# Reading a nanobody interface on an acyl carrier protein

The target is an acyl carrier protein from an unclassified Kitasatospora, one of a family that carries growing acyl chains on a cofactor attached to a conserved serine. The binder is a nanobody. Every structure and every binding outcome described here is a model's prediction; none has been measured. Numbering runs sequentially along each chain.

Target sequence: MATTTEHGPVVADIIGIFADILDADGEISPDSDFFESGGNSVLAGVLVAKLQKAFQAKVTIREVFAASTPAQLADVVVARAAAPR

Starting nanobody sequence: DVQLVESGGGLVNPGGSLRLSCAASGRTSDIEAIGWFRQAPGKEREFVVAILSSGSTHDAVSLEGRFTISRDNAKNTVYLQINSLRPEDTAVYYCASTVFVYNPSSGTYKPKTYWGQGTLVTVSS

The predicted pose of the binder on its target:
């Protein structure tokens, strides 16, 4: 069974989404924390909505708090988009 | 500081529509985003829809486009239009905003979320 997954394009897309939502002082990297970069509960709601639209992946606000960087969220998004239903 | 006051909640029939208002006052020029959340009895507060300072809007996909946010800048008010109401839409609806606030301890601006008191929407069954 093949378990290898490439997240690079997904990480890049999420970086773009962070940049669109946040007015960060610096560049967004795969390790940039959403909340340390200026995020909060309202913007986390926006992030969840954008992730659903872009990747067809239902991610909760609670999961964003637990996986708050583009690299971490890419793992969640890929796992969620691959799941049936 | 920003104060948010929701209004427009009430009892409606299934299939009906309702328009909620969120009037903002105080330091409204610093608002980065305003959004609507809701909390049904015994459930977690969930995101409904938001409008950013850019004017772009973002809604929860699970709500099937039934919830629309709009803004009247002259009145510092955002509206939530709820269409095709269902009994499961029964909840307290909260307006929330994000503002950068100066933190004297750190000497920097930090994001802060302000919440309204909520307005109850009841959809009869």
């Amino acid at each position: 069974m093949a378990t290898t997954t490439e997240h690079g394009p997904v990480v890049a897309d999420i970086i773009g989404i962070f940049a669109d939502i946040l007015d960060a002082d610096g560049e967004i990297s795969p390790d940039s924390d959403f909340f340390e970069s200026g995020g909060n509960s309202v913007l986390a709601g926006v992030l969840v909505a954008k992730l659903q639209k872009a990747f067809q992946a239902k991610v909760t606000i609670r999961e964003v708090f637990a996986a708050s960087t583009p690299a971490q969220l890419a793992d969640v998004v890929v796992a969620r988009a691959a799941a049936p239903r | 500081d920003v104060q948010l006051v929701e209004s427009g909640g009430g009892l409606v029939n299934p299939g009906g529509s309702l328009r909620l208002s969120c009037a903002a006052s105080g330091r409204t020029s610093d608002i980065e985003a305003i959004g609507w959340f809701r909390q049904a009895p015994g459930k977690e507060r969930e995101f409904v829809v938001a409008i950013l300072s850019s004017g772009s809007t973002h809604d929860a996909v699970s709500l099937e486009g039934r919830f629309t946010i709009s803004r009247d800048n002259a009145k510092n008010t955002v509206y939530l239009q709820i269409n095709s109401l269902r009994p499961e839409d029964t909840a307290v609806y909260y307006c929330a905003s994000t503002v950068f606030v100066y933190n004297p301890s750190s000497g920097t601006y930090k994001p802060k979320t302000y919440w309204g008191q909520g307005t109850l929407v009841t959809v009869s069954s």

The starting design sits on the target's helical surface around Val42, Val46 and Ala49, and on the loop at Gly38 and Asn40. From the framework, Phe37 packs on the target's Val42, Phe47 covers Gly45, Val46 and Ala49, Val61 meets Gln52, and Glu44 forms a salt bridge with Arg62. In CDR2, His58 rests on Val46. In CDR3, Thr98 hydrogen-bonds to Asn40 and Pro111 packs on Gly38. This is the first reference; each design below is built on the reference of the moment.

## 1. Leu52Asp + Pro111Asp

Leu52, in CDR2, lightly contacts the target's Leu43 and Val46. Pro111, in CDR3, packs on Gly38. Both become aspartate. The grip of the Leu52Asp + Pro111Asp variant on the target is predicted to loosen, and the reference stays. The model no longer places the binder with confidence. A likely reason is that a charged side chain at 52 is a poor match for Leu43 and Val46.

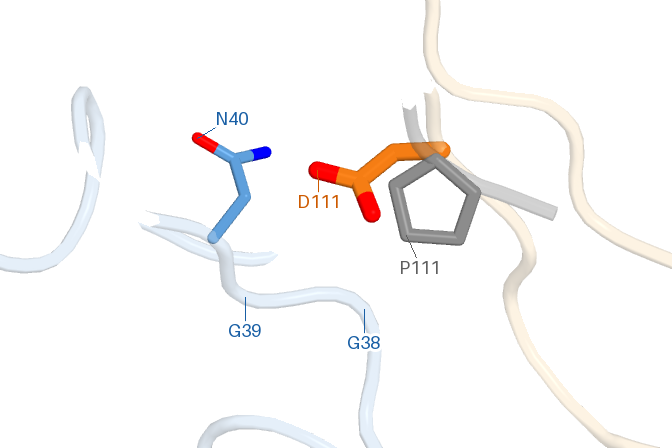
Close-up of Pro111Asp laid onto the earlier design's pose, with the old side chain gray, the new one orange and the target's Gly38, Gly39 and Asn40 blue. The close-ups each come from a single predicted structure, whose polar contacts are dashed; the discussion ignores those that don't recur across predictions.

## 2. Ser53Ala + Thr113Lys

Ser53, in CDR2, has no lasting contact with the target. Thr113, in CDR3, lies lightly against the target's Asn40, Ser41 and Val42. Introduced into the reference, Ser53Ala + Thr113Lys is predicted to produce a large loss in binding, so it is dropped. No dependable pose remains. Lysine is longer and positively charged, and none of the three target residues near 113 offers a negative charge to pair with it, which may be the trouble.

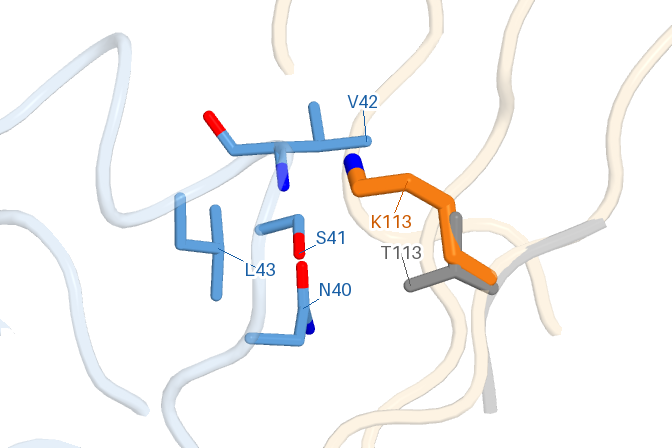
Close-up of Thr113Lys laid onto the earlier design's pose, near the target's Asn40, Ser41, Val42 and Leu43.

## 3. Asp59Gly + Ala96Gly

Asp59, in CDR2, grazes the target's Ala49, and Ala96, in CDR3, grazes Val42. Both swaps remove the side chain altogether. The predicted affinity conferred by Asp59Gly + Ala96Gly trails that of the reference, which is kept. The binding pose becomes uncertain. The old contacts are too slight to explain this; added backbone flexibility from two glycines is one possibility.

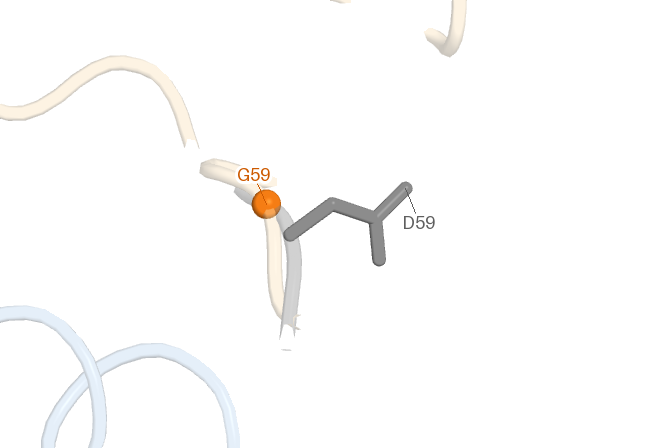
Close-up of Asp59Gly, with no target residue close enough to be drawn.

## 4. Ala50Arg + Asp59Gln

Ala50, in CDR2, makes light contact with the target's Val42 and Val46; Asp59 again only brushes Ala49. The Ala50Arg + Asp59Gln variant, set against the reference, is predicted to be a much weaker binder of the target, and it goes no further. The model finds no trustworthy placement. Arginine is large and charged where a small alanine faced two valines, so crowding and poor polarity matching are both plausible.

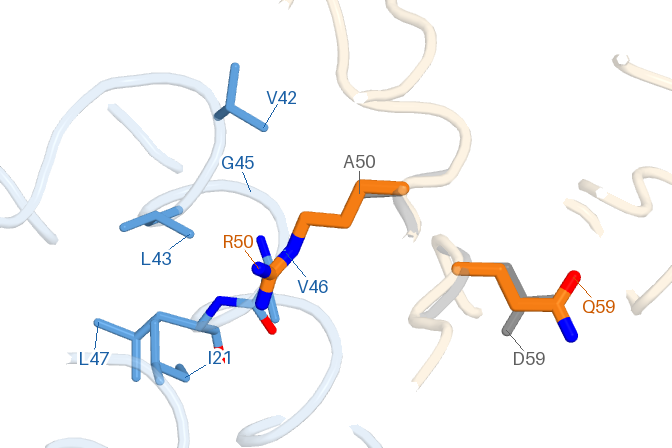
Close-up of Ala50Arg + Asp59Gln laid onto the earlier design's pose, near the target's Val42, Val46 and neighboring residues.

## 5. Gly35Leu + His58Leu + Pro111Lys

Gly35, in CDR1, lies close to the target's Val42. His58 packs on Val46, and Pro111 on Gly38. The grip of this triple variant on the target is predicted to loosen severely, leaving the reference unchanged. Its pose cannot be relied on. Leucine at 35 adds bulk where there was no side chain, a likely source of crowding, but the three swaps cannot be separated.

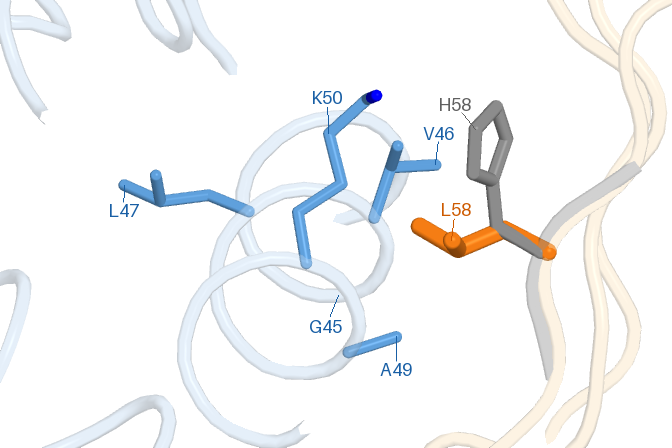
Close-up of His58Leu laid onto the earlier design's pose, near the target's Gly45, Val46, Leu47, Ala49 and Lys50.

## 6. Asp30Asn + Thr98Ser

Asp30, in CDR1, has no steady contact. Thr98 hydrogen-bonds to the target's Asn40 and packs against it. Introduced into the reference, Asp30Asn + Thr98Ser is predicted to produce a gain in binding, and this design becomes the new reference. Ser98 keeps the hydrogen bond and now also packs on Val42, while Thr113 settles on Ser41. Serine keeps the hydroxyl in a smaller side chain, which may allow the closer fit; Asn30 still touches nothing steadily.

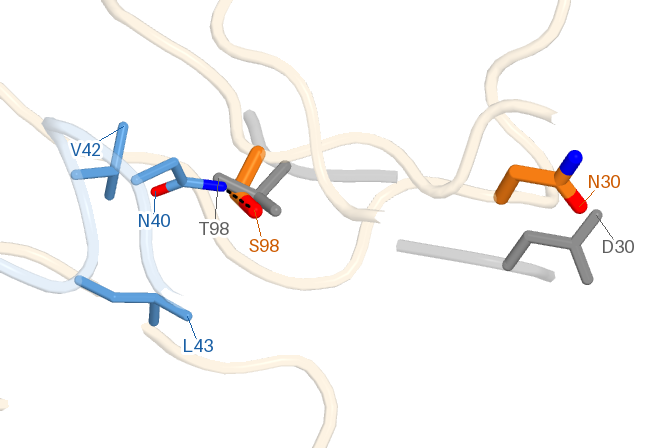
Close-up of Thr98Ser + Asp30Asn, near the target's Asn40, Val42 and Leu43.

## 7. Ser56Arg + His58Tyr + Thr113Lys

Ser56, in CDR2, has no steady contact, and His58 packs on the target's Val46. Thr113 now packs on Ser41 and hydrogen-bonds to its backbone. The predicted affinity conferred by Ser56Arg + His58Tyr + Thr113Lys falls far behind that of the reference, which stands. No pose is credible enough to read contacts from. Two added positive charges, with the target's Lys50 near position 58, may contribute through repulsion.

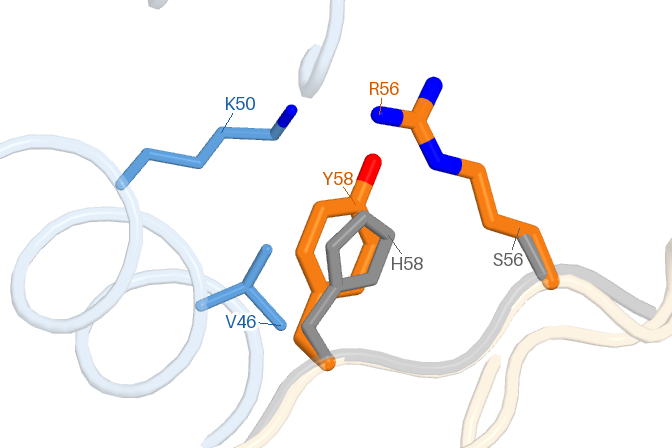
Close-up of His58Tyr + Ser56Arg laid onto the earlier design's pose, near the target's Val46 and Lys50.

## 8. Ala33Val + Ser98Phe

Ala33, in CDR1, lightly contacts the target's Val42 and Leu43. Ser98 hydrogen-bonds to Asn40 and packs on Asn40 and Val42. The Ala33Val + Ser98Phe variant, set against the reference, is predicted to be a far weaker binder of the target and is set aside. The binding mode is lost to the model. Phenylalanine is much larger than serine and its side chain cannot hydrogen-bond to Asn40, a reasonable explanation.

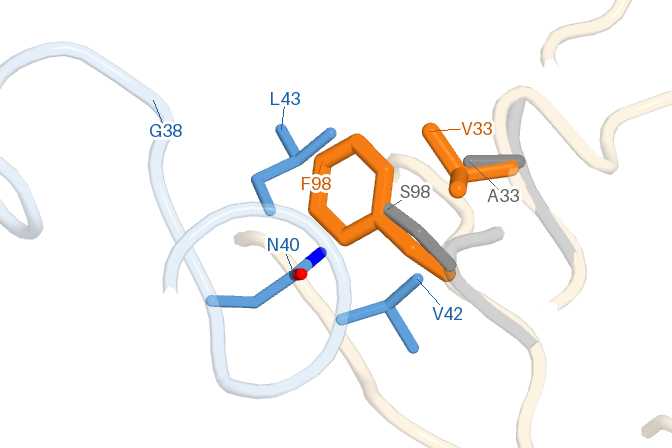
Close-up of Ser98Phe + Ala33Val laid onto the earlier design's pose, near the target's Gly38, Asn40, Val42 and Leu43.

## 9. Ser97Asn + Tyr109Trp

Both positions are in CDR3. Ser97 just reaches the target's Val42, and Tyr109 makes no steady contact. The grip of the Ser97Asn + Tyr109Trp variant on the target is predicted to tighten, and it becomes the reference. Yet neither Asn97 nor Trp109 holds a steady contact of its own. The contacts do not explain the gain, and the two swaps share the credit.

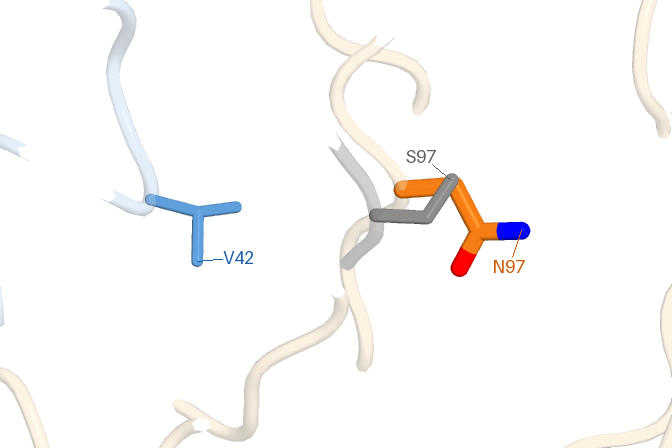
Close-up of Ser97Asn, near the target's Val42.

## 10. Ile34Glu + Pro111Ile

Ile34, in CDR1, lightly touches the target's Val42, and Pro111 in this reference packs on Asn40. Introduced into the reference, Ile34Glu + Pro111Ile is predicted to produce a loss in binding, so the reference holds. The pose survives: Glu34 still brushes Val42, and Ile111 packs on both Gly38 and Asn40. Nothing in these contacts accounts for the loss.

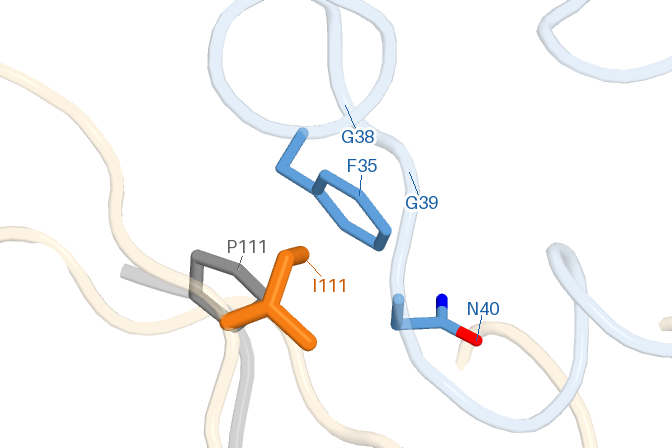
Close-up of Pro111Ile, near the target's Phe35, Gly38, Gly39 and Asn40.

## 11. Leu52Val + Thr113Ile

Leu52 now packs on the target's Leu43, and Thr113 packs on Ser41 and hydrogen-bonds to its backbone. The predicted affinity conferred by Leu52Val + Thr113Ile trails that of the reference by a wide margin, and the design is discarded. There is no longer a firm pose. The isoleucine side chain cannot form a hydrogen bond, so losing that link to Ser41 is a probable factor.

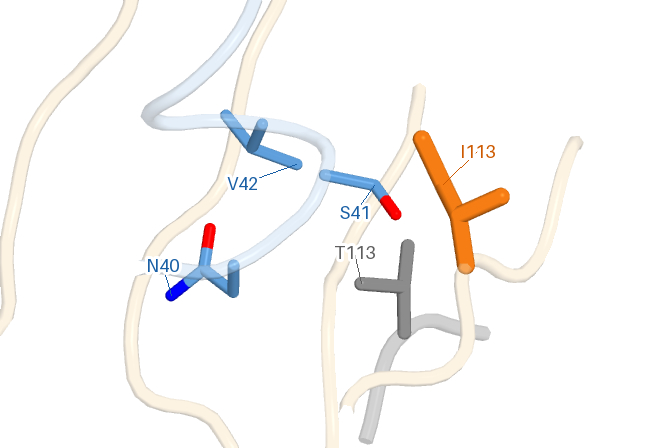
Close-up of Thr113Ile, near the target's Asn40, Ser41 and Val42.

## 12. Glu32Ser + Thr113Asn

Glu32, in CDR1, hydrogen-bonds to the target's Asn40 and packs on Leu43; Thr113 holds Ser41 as before. The Glu32Ser + Thr113Asn variant, set against the reference, is predicted to be a weaker binder of the target, and the reference remains. Ser32 only skims Leu43, Asn113 shifts to Asn40, and packing by Ala33 and Ser98 is lost as well. Serine is probably too short to replace glutamate's contacts.

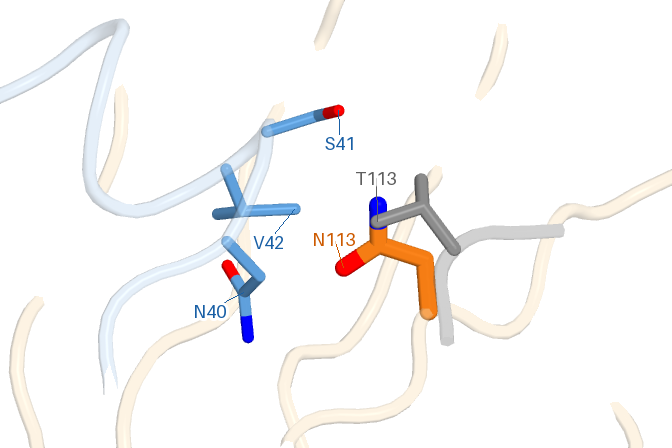
Close-up of Thr113Asn, near the target's Asn40, Ser41 and Val42.

## 13. Glu32Gln + Val99Tyr

Glu32 makes the same contacts with the target's Asn40 and Leu43, while Val99, in CDR3, has no steady contact. The grip of the Glu32Gln + Val99Tyr variant on the target is predicted to tighten, and it becomes the reference. Gln32 keeps both contacts and adds a hydrogen bond to the backbone of Gly38. Some packing by Ser98 and Thr113 disappears. A neutral, polar side chain of similar length may suit this loop better; Tyr99 touches nothing steadily.

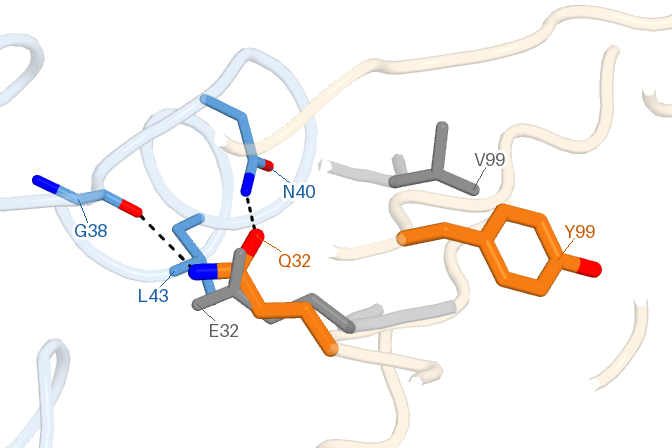
Close-up of Glu32Gln + Val99Tyr, near the target's Gly38, Asn40 and Leu43.

## 14. Gln32His + Ser98Lys

Gln32 hydrogen-bonds to the target's Asn40 and the Gly38 backbone and packs on Leu43; Ser98 hydrogen-bonds to Asn40. Introduced into the reference, Gln32His + Ser98Lys is predicted to produce a large loss in binding, and it is not kept. The modelled pose breaks down. Lysine is far bulkier than serine and charged, which probably disturbs the contact at Asn40.

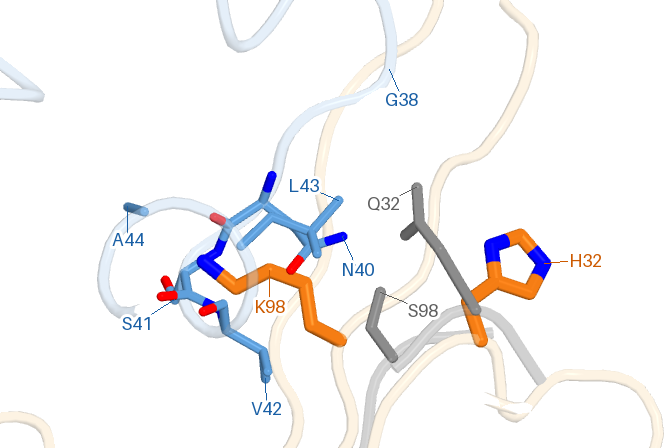
Close-up of Gln32His + Ser98Lys laid onto the earlier design's pose, near the target's Gly38, Asn40, Leu43 and neighboring residues.

## 15. Ser98Leu + Pro111Ile

Ser98 hydrogen-bonds to the target's Asn40, and Pro111 packs on Gly38. The predicted affinity conferred by Ser98Leu + Pro111Ile is far below that of the reference, which stays in place. The model cannot settle the binder on the surface. Leucine's side chain cannot hydrogen-bond to Asn40, a likely part of the cost.

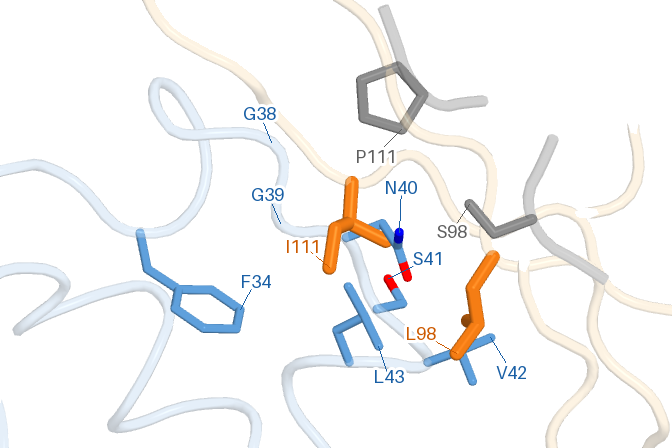
Close-up of Pro111Ile + Ser98Leu laid onto the earlier design's pose, near the target's Gly38, Asn40, Val42 and neighboring residues.

## 16. Gln32Tyr + His58Tyr

Gln32 has its two hydrogen bonds, to the target's Asn40 and the Gly38 backbone, plus packing on Leu43. His58 packs on Val46. The Gln32Tyr + His58Tyr variant, set against the reference, is predicted to be a much weaker binder of the target, and the reference is retained. Tyr32 still packs on Leu43 but makes neither hydrogen bond; Tyr58 packs on Val46 and Lys50. The lost polar contacts probably outweigh the extra packing.

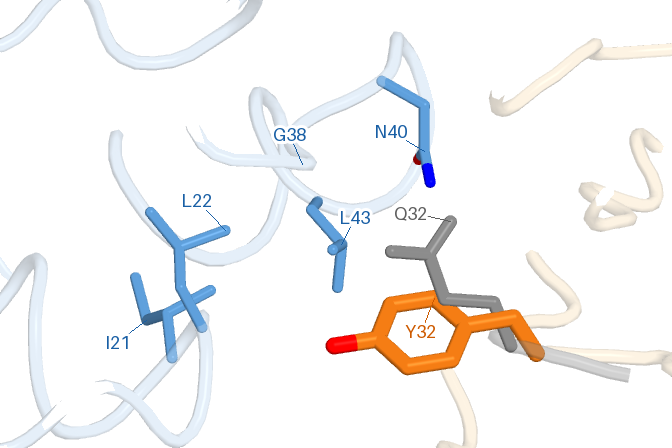
Close-up of Gln32Tyr, near the target's Gly38, Asn40, Leu43 and neighboring residues.

## 17. Ile34Glu + Lys112Tyr + Thr113Glu

Ile34 brushes the target's Val42, Lys112 in CDR3 has no steady contact, and Thr113 lightly touches Asn40, Ser41 and Val42. The grip of this triple variant on the target is predicted to tighten, and it replaces the reference. Glu113 packs on Asn40 and Ser41 and hydrogen-bonds to Ser41's side chain and backbone. Its longer, polar side chain plausibly helps, though Glu34 and Tyr112 arrive with it and their contacts show no clear benefit.

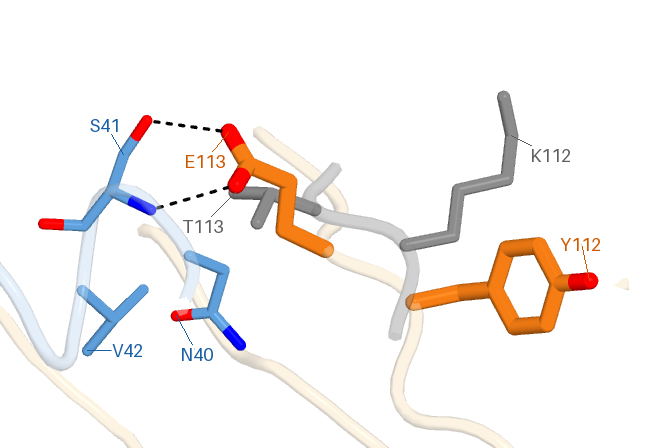
Close-up of Thr113Glu + Lys112Tyr, near the target's Asn40, Ser41 and Val42.

## The final design

This last reference is the best design overall, predicted to bind far better than the starting nanobody.

Final nanobody sequence: DVQLVESGGGLVNPGGSLRLSCAASGRTSNIQAEGWFRQAPGKEREFVVAILSSGSTHDAVSLEGRFTISRDNAKNTVYLQINSLRPEDTAVYYCANSYFVYNPSSGTWKPYEYWGQGTLVTVSS

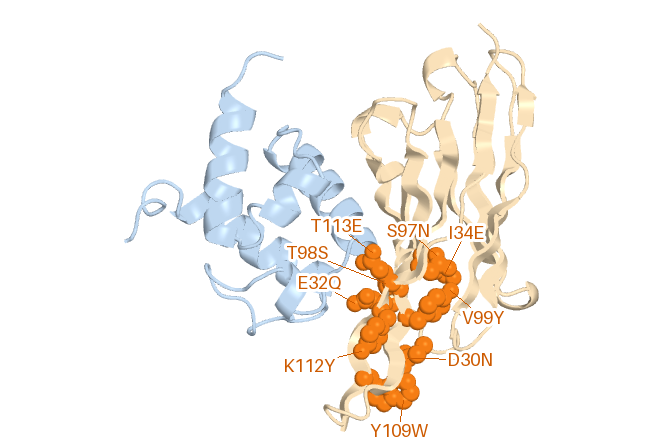
The whole final complex, with the target pale blue, the binder pale orange and the side chains that differ from the start shown as orange spheres.

## What this target wants from a binder

No swap was tested alone, so these lessons are what the predictions favor, not isolated effects.

The target's loop at Gly38 and Asn40, with neighboring Ser41, favors compact or well-matched polar side chains. At 98, a small hydroxyl residue serves Asn40; phenylalanine, lysine and leucine all appear in losing designs. At 32, glutamine is favored over glutamate, while serine, histidine and tyritosine fare worse. At 113, glutamate engages Ser41 best; lysine, isoleucine and asparagine all accompany losses. Proline at 111 is worth keeping, since aspartate, lysine and isoleucine never appear in a gain.

The helical surface favors nonpolar packing. Phe37 and Phe47 cover the target's Val42, Ile61, Gly45, Val46 and Ala49, and leucine at 52 looks safer than aspartate or valine. Keep 50 small, and keep His58, as leucine and tyrosine there occur only in losing designs. Glu44 pairs with Arg62 and Val61 packs on Gln52; neither was varied, nor were the two phenylalanines, so their importance is inferred from contacts alone.

Glutamate at 34 appears in both a loss and a gain, so its value remains open. Above all, avoid bulk or charge without a partner on the target.